Design review of a minibinder against a Mesorhizobium exonuclease domain-containing protein

The starting design was a 93-residue minibinder, modelled against an exonuclease domain-containing protein from an unclassified Mesorhizobium. The target sequence may represent a single domain of that protein.

Target: MKYLILDTETSDLPDYSAPADDPAQPYLAEFAGYCVEEIADTGEFIVGDPYEFLVKPDGWEMKPGATAINGLTTQFLTENGKDIGELLHWYTLTVQAGYTVAAYNSRHDCKVLRGALRRAGMDDLFAQTANTCLMRACQKREAGVIKASGKGGWPSLADACRSFDLPVETGTHRAITGAHGALGVFLTLHKRGLLLPGDVHYAKEKPQPDRQAALPGMDF

Starting design: MRRRRTRFIYGLRRDPNGEWVAFLRVIDPNGGETELSFSSSSSSSSSSSSSSSSSRRRRIRRYLASSGFRFSSSSDSSEEERLFYILYLLIRL

Here is the predicted structure of the unmutated complex.
């Protein structure tokens, strides 16, 4: 089995009721991911080096509320980021190579990535992206995750990490920090046999209408 | 601009007794490969001093040095902490 354990940072919060490429949707600002492979024949379980990507803004800017959480400013992204096309190409190849996306609330990260793909005029991979939500797995009673609120709602990544005796982030939340937390939660759930099956059925969003086919060369 | 850099592979495999073994594999820029292995469990059969966090970090640092790897000065401590974190996750499994 092959997994892409990922986290993203965005310019704002997504609107789950609207299409992924709606002009009001947030923009992808930062990506971090670990490719993880389980080799059935040898029993090896391999974690590669992280992939990290900082997105150079193109006609958009960070909202103050998002910057307060992730520490990313429009100026920092402009000075240090790269063209998002590089990330989107890498992500497309990884999904097409049969990696199942694993993320803490994969609905969020998958929606942000689909929005970025559609805005770039690319296939949004909706029918191809198998995903497993770590948050939904942590909601199950068997996971033993205790919510700091003590009441209903979804457990936070911090709740899961704390319940699993994993390091809990204290500070600004960058994509690599979230990817580390997600990796620890993933490995714990996998060892316990609590990882949810990865398929597109966890995505409650319907395929969005394809844009008209572009003239030759527009997909470069 | 560097085209190649030292790569790290973190893993778990079963030993001949069926126990999990965590490992760190270093691949240098020329494709040379070495490996450091640990028990994936902190079971009572391990010496507490040899399985302590400080002892493991020292052993890992010695291995990296002997493999010719050096952390870059601009990101030295954060890259090292990332490596220790991933190995901690695998060893405790």

The binder sat on the target through two elements. Its first strand ran alongside a target strand, with backbone hydrogen bonds from binder Tyr10 to target Val47 and from binder Leu12 to target Phe45. Its second helix laid Arg82, Tyr85, Ile86 and Leu89, followed by the terminal Leu93, against a surface that included the target's Tyr34, Pro167, His180, Leu183 and Leu187.

All structures and binding outcomes here are a computer model's predictions, not measurements. Every replacement was made in the binder, and each variant was compared with the parent sequence, meaning the best design up to that point.

Variant 1. Tyr85 to Asp had a large positive predicted effect. In the second helix, tyrosine had rested on the target's Pro167 and His180 and hydrogen-bonded to the histidine's backbone. Aspartate kept both neighbours and bonded to the histidine's side chain, a natural partner for a carboxylate. Binder Ile86 and Leu89 gained packing, suggesting that the smaller residue let the helix settle closer, although binder Arg82 lost its salt bridge to target Glu52. This variant became the parent sequence.

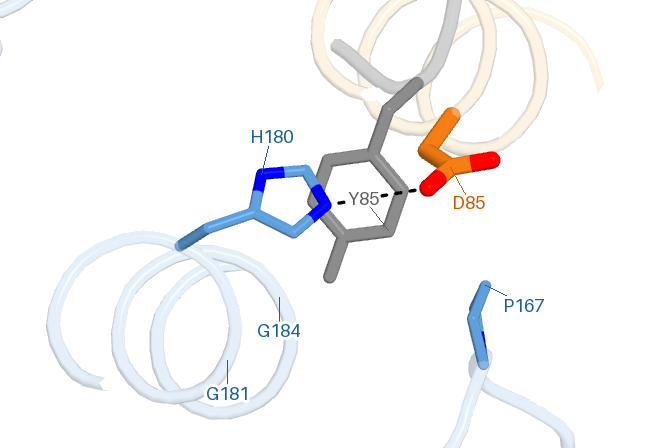
Tyr85 to Asp beside target Pro167, His180, Gly181 and Gly184, with the old side chain gray, the new one orange and the target's residues blue. Only one of the repeated predictions is pictured each time, with dashes for its possible hydrogen bonds; the text goes by what most predictions agree on, which may be fewer bonds.

Variant 2. Arg82 to Ser was expected to reduce affinity sharply. The arginine had lain against the target's Ile176 and His180, whereas the serine variant could not be placed reliably on the target. Serine was probably too short to cover that surface, and Arg82 was kept.

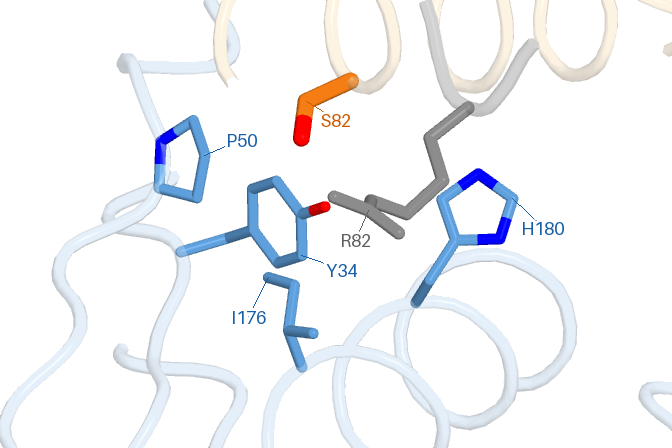
Arg82 to Ser, with target Tyr34, Pro50, Ile176 and His180.

Variant 3. For Asp85 to Ala, the predicted effect was negative. Alanine only grazed the target's His180, giving up the hydrogen bond and the packing on target Pro167. The binder shifted, and its Arg5 and Phe8 lost hold of target Asp49 while its Tyr10 picked that residue up. Smallness alone evidently did not account for the advantage of aspartate, which stayed.

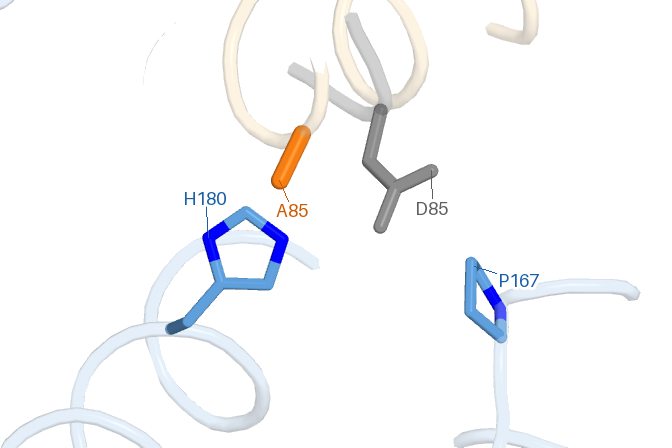
Asp85 to Ala, with target Pro167 and His180.

Variant 4. Changing Arg7 to Tyr had a strongly negative predicted effect. This first-strand arginine had made only glancing contact with the target's Asp49, yet the variant had no dependable binding mode. A positive charge near the aspartate may have helped, but so light a contact did not explain the size of the loss. The parent sequence stood.

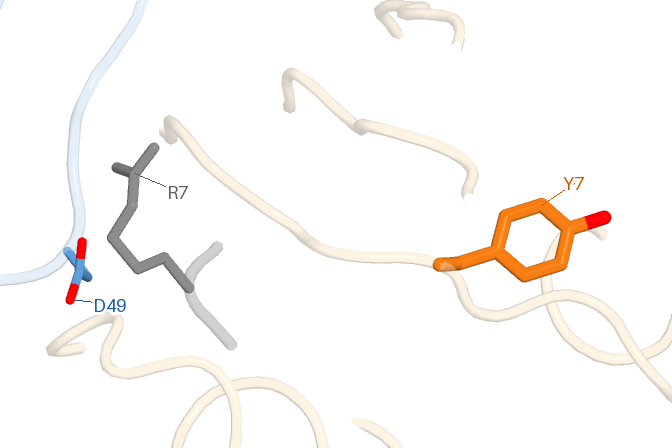
Arg7 to Tyr near target Asp49, with the variant overlaid on the parent's pose.

Variant 5. Together, Met1 to Trp, Leu12 to Lys and Ile86 to His were expected to reduce affinity greatly. Met1 had no lasting target contact, but Leu12 had paired with and packed against the target's Phe45, and Ile86 had rested on its His180 and Leu183. The model found no convincing placement for the variant. Putting polar groups at two greasy contacts was a plausible cause, though the three replacements could not be separated. None was retained.

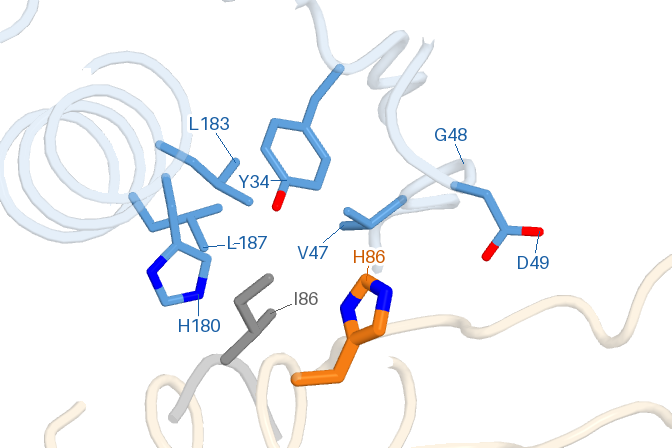
Ile86 to His, with target Tyr34, Val47, Gly48, Asp49, His180, Leu183 and Leu187.

Variant 6. The predicted effect of Leu12 to Asp, Arg82 to Leu and Leu89 to Lys was large and negative. Leu12 had lain on the target's Phe45, Arg82 on its Ile176 and His180, and Leu89 on its Leu166, Gly184 and Leu187. With all three changed, the binder's position became uncertain. Charges at 12 and 89 would be costly to bury against such nonpolar partners, but no single replacement could be blamed, and the set was dropped.

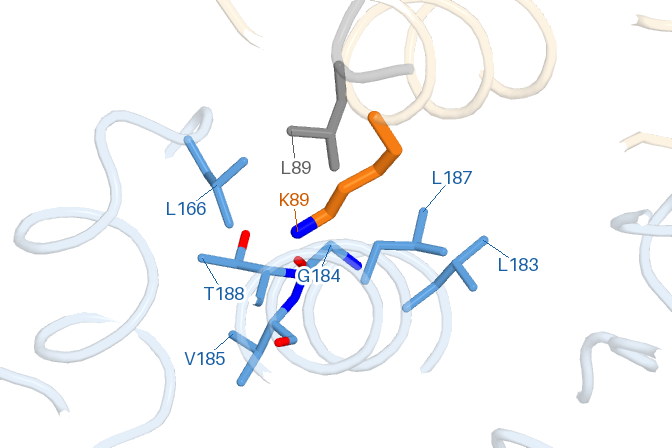
Leu89 to Lys, overlaid on the parent's pose, with target Leu166, Leu183, Gly184, Val185, Leu187 and Thr188.

Variant 7. Arg5 to Lys was expected to reduce affinity by a wide margin. From the loop before the first strand, arginine had formed a salt bridge with the target's Asp49. Lysine preserved the charge but yielded no trustworthy complex. Arginine's longer reach and broader hydrogen-bonding group may have mattered, although that was a thin explanation for such a drop. Arg5 remained.

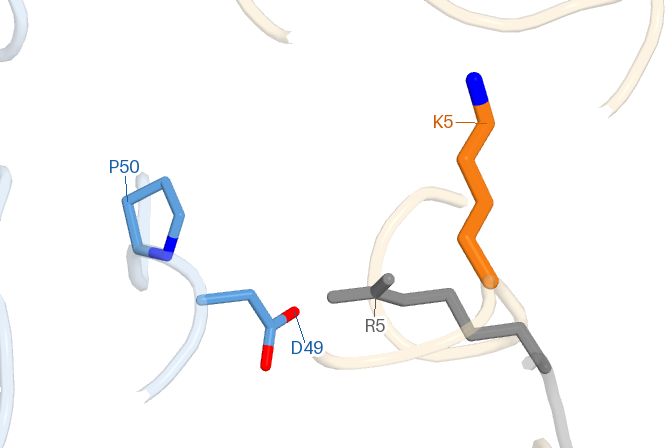
Arg5 to Lys, overlaid on the parent's pose, with target Asp49 and Pro50.

Variant 8. With Phe23 to Leu, the predicted effect was strongly negative. The second-strand phenylalanine had only brushed the target's Phe45 and Ile46, yet the variant lacked a well-defined position. The contacts did not account for this, and the ring may instead have supported the binder's own fold. It was kept.

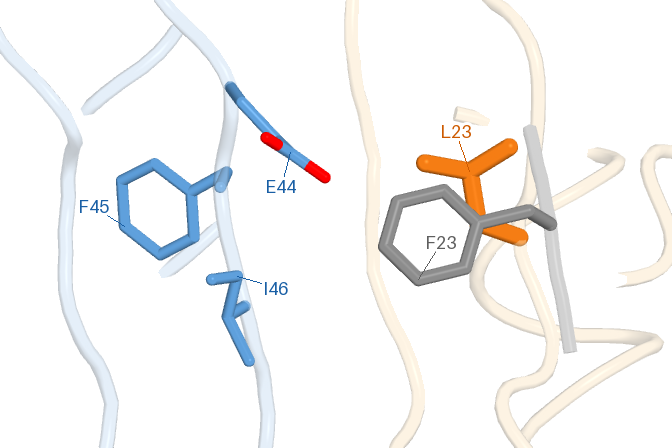
Phe23 to Leu, with target Glu44, Phe45 and Ile46.

Variant 9. Met1 to Glu was expected to reduce affinity severely. The terminal methionine had made no consistent contact with the target, so the interface offered no explanation for why the variant could not be placed with confidence. The parent sequence was unchanged.

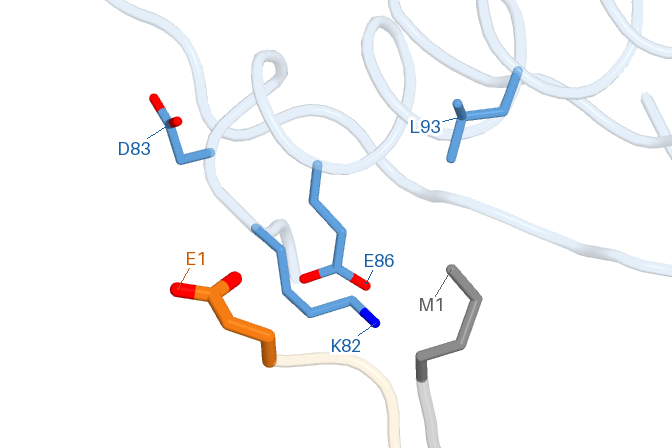
Met1 to Glu, overlaid on the parent's pose, with the target's Lys82, Asp83, Glu86 and Leu93.

Variant 10. Combining Gly11 to Glu, Phe23 to Ile and Asp85 to Pro had a large negative predicted effect. Gly11 and Phe23 had lightly touched the target's Phe45 and Ile46, and Asp85 had engaged its Pro167 and His180. No reliable arrangement emerged for the variant. Proline could have both disrupted the helix and removed the bond to the histidine, but position 23 had already proved sensitive by itself. All three replacements were discarded.

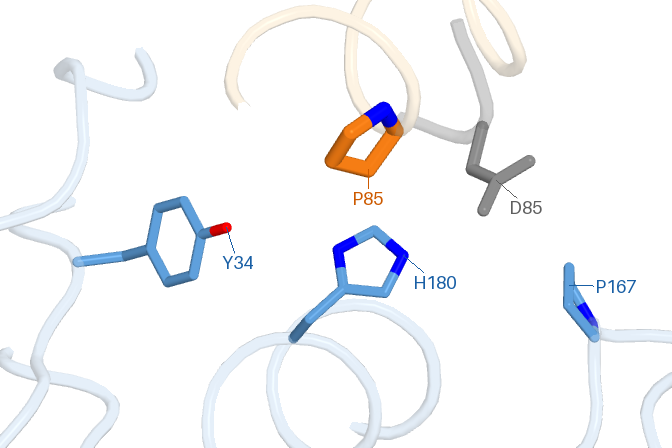
Asp85 to Pro, overlaid on the parent's pose, with target Tyr34, Pro167 and His180.

Variant 11. Leu93 to Tyr left predicted affinity essentially unchanged. Tyrosine preserved the terminal residue's contacts with the target's Leu187 and Lys191 and added a hydrogen bond to its His190. The binder shifted, gaining salt bridges to target Glu44 and Glu52 but losing the salt bridge and backbone pairing with target Asp49. These changes seemed to cancel, and Leu93 stayed.

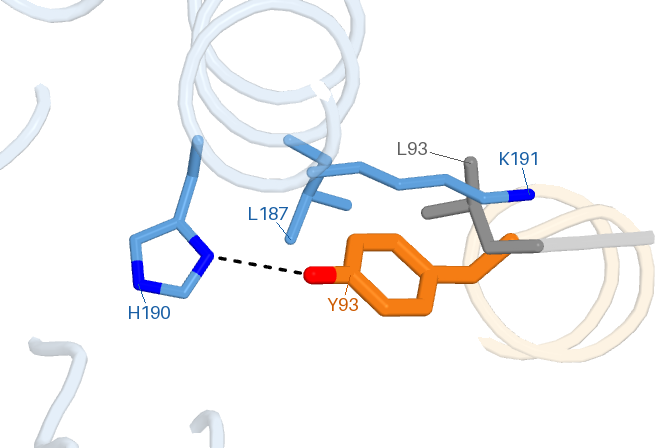
Leu93 to Tyr, with target Leu187, His190 and Lys191.

Variant 12. Ile9 to Gln was expected to enhance affinity. Both side chains packed against the target's Ile46 from the first strand. Nearby, binder Arg7 and Phe8 gained contacts with target Asp49, while binder Arg5 lost its salt bridge there and Leu93 lost a hydrogen bond to target Lys191. Glutamine may have suited the strand edge by offering a nonpolar stem and a water-compatible tip, though the contacts gave no clear reason. This became the parent sequence.

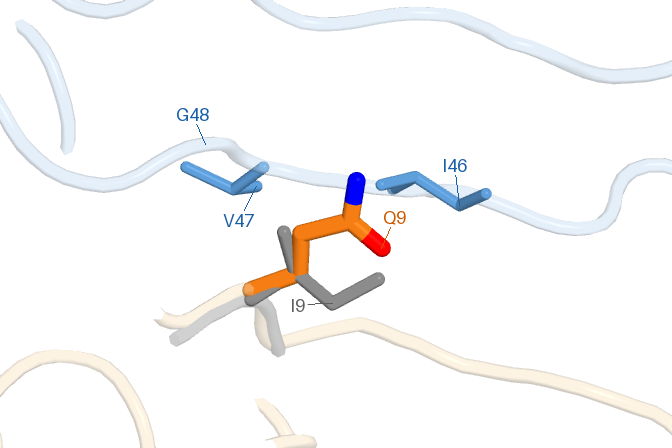
Ile9 to Gln, with target Ile46, Val47 and Gly48.

Variant 13. For Arg92 to Tyr, the predicted effect was large and negative. At the end of the second helix, arginine had formed a salt bridge with the target's Asp165 and hydrogen bonds to the backbone of its Phe164 and Asp165. Tyrosine made no lasting contact, and binder Arg14 also let go of target Glu44. A neutral ring apparently could not stand in for the charged group and its several hydrogen-bond donors, so Arg92 was kept.

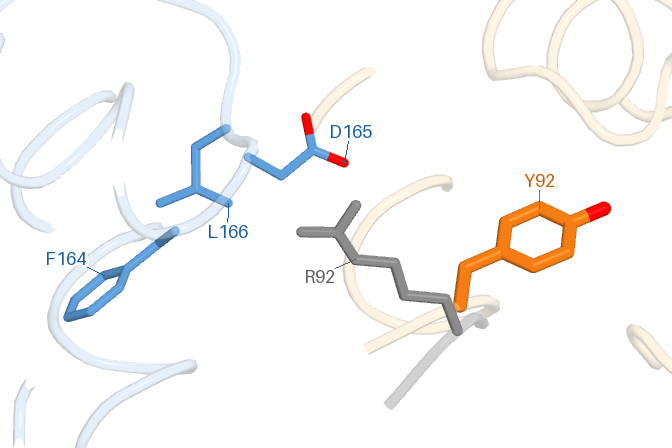
Arg92 to Tyr, with target Phe164, Asp165 and Leu166.

Variant 14. The combination of Arg3 to Pro, Tyr10 to Ala and Trp20 to Val had a positive predicted effect. Position 3 stayed clear of the target. Ala10 kept the backbone pairing with target Val47 without the ring's packing, and Val20 gave up the tryptophan's contacts with target Gly43 and Glu44. Binder Arg25 gained a salt bridge to that glutamate as Arg14 left it, and Ile86 reached target Tyr34, while Asp85 lost its hydrogen bond to target His180. Removing bulk may have allowed a better fit, but no one replacement could be credited. All three passed into the parent sequence.

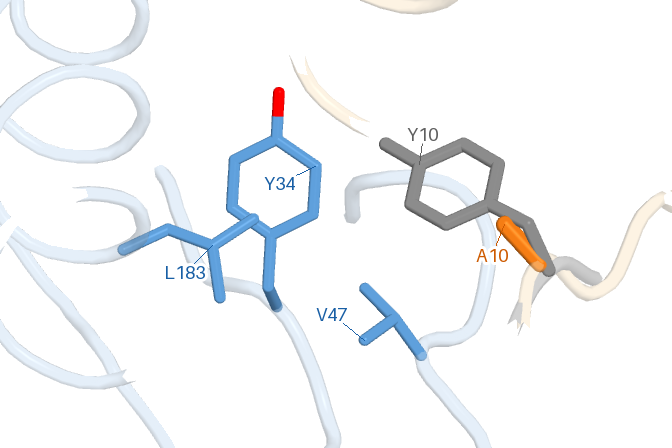
Tyr10 to Ala, with target Tyr34, Val47 and Leu183.

Variant 15. Ile86 to Thr was expected to reduce affinity greatly. Isoleucine had nestled among the target's Tyr34, His180 and Leu183. Threonine instead touched target Val47 and hydrogen-bonded to His180. The new polar bonds apparently did not repay the lost hydrophobic packing, and Ile86 remained.

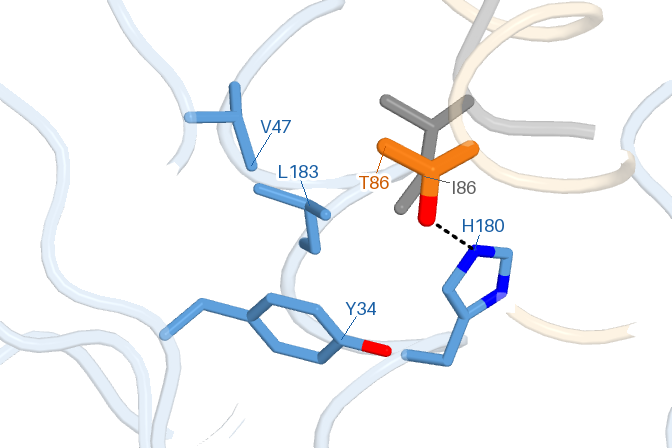
Ile86 to Thr, with target Tyr34, Val47, His180 and Leu183.

Variant 16. Arg25 to Tyr, Arg92 to Met and Leu93 to Gln together had a strongly negative predicted effect. The salt bridges to the target's Glu44 and Asp165 both disappeared, and Gln93 held target Lys191 but no longer covered Leu187. Binder Asp85 regained its hydrogen bond to target His180, which was evidently not enough. The result agreed with the earlier sensitivity of position 92, without isolating it, and the set was not adopted.

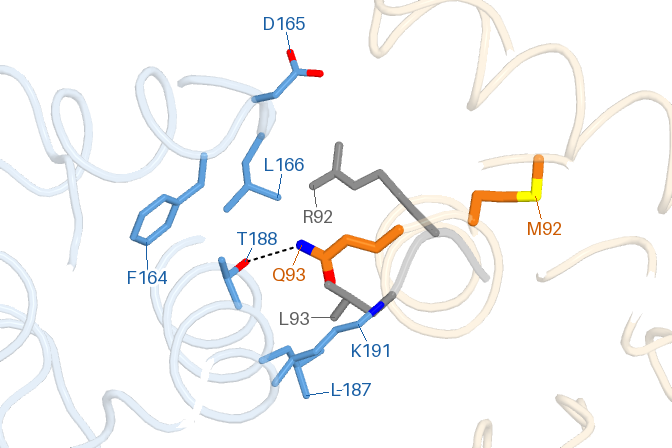
Leu93 to Gln and Arg92 to Met, with target Phe164, Asp165, Leu166, Leu187, Thr188 and Lys191.

Variant 17. Phe8 to Ile, Ala10 to Tyr and Ile86 to Thr were jointly expected to reduce affinity. Ile8 kept the backbone pairing with the target's Asp49 but lost the packing on Asp49 and Pro50. Tyr10 again lay on target Val47, and Thr86 only skimmed the target helix. The loss was milder than with Thr86 alone, so one or both strand replacements may have partly compensated. The parent sequence stood.

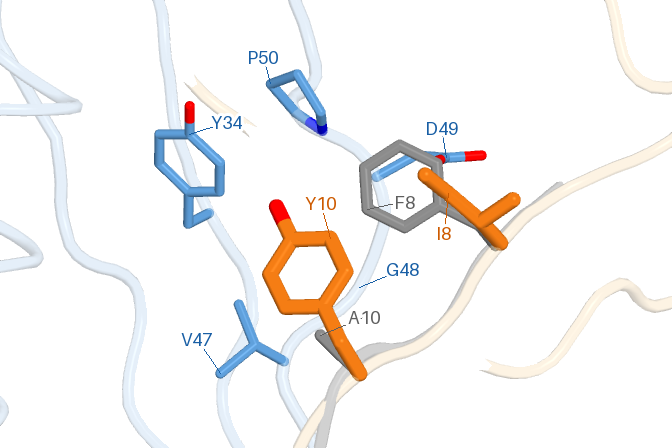
Phe8 to Ile and Ala10 to Tyr, with target Tyr34, Val47, Gly48, Asp49 and Pro50.

Variant 18. The predicted effect of Arg92 to Ala was negative. Alanine lost the salt bridge and hydrogen bonds to the target's Phe164–Asp165 segment, with no other contact changes. This was the cleanest evidence that the arginine's own interactions contributed, and it was retained.

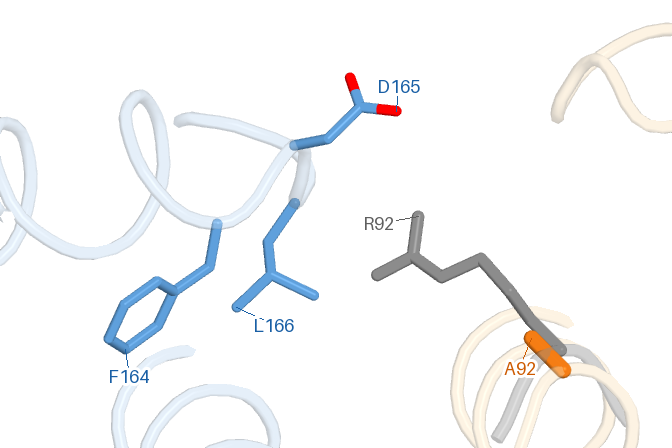
Arg92 to Ala, with target Phe164, Asp165 and Leu166.

The best design overall was variant 14, which carried Arg3 to Pro, Ile9 to Gln, Tyr10 to Ala, Trp20 to Val and Tyr85 to Asp. Its interface was modelled with confidence, and its expected affinity was far above that of the starting design.

Final design: MRPRRTRFQAGLRRDPNGEVVAFLRVIDPNGGETELSFSSSSSSSSSSSSSSSSSRRRRIRRYLASSGFRFSSSSDSSEEERLFDILYLLIRL

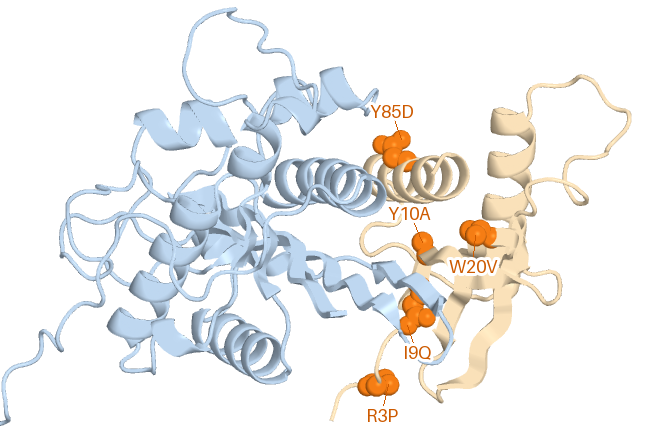
The whole final complex, with the target pale blue, the binder pale orange and the side chains that differ from the start as orange spheres.

Along the target's strand, the predictions favored backbone pairing from binder positions 8, 10 and 12 to target Asp49, Val47 and Phe45. Glutamine was preferred to isoleucine at 9, and large aromatic side chains at 10 and 20 were dispensable in the combination tried. Binder arginines met the nearby acids, with Arg5 and Arg7 at target Asp49 and Arg25 at target Glu44.

On the binder's helix, the predictions favored a long side chain at 82 over target Ile176 and His180, aspartate rather than tyrosine or alanine at 85, and hydrophobic isoleucine at 86. Arginine at 92 suited target Asp165 and the adjoining backbone. Leu89 filled a nonpolar site, though it was never changed alone, and position 93 accepted leucine or tyrosine. Binder Glu79 remained close to the like-charged target Glu52, an untested possible weakness.

The predictions argued against shortening Arg82 to serine, making position 86 polar, or replacing Arg5, Arg7 or Arg92, even with lysine in the case of Arg5. They also called for caution at binder Met1 and Phe23, where single replacements were costly despite little or no contact with the target.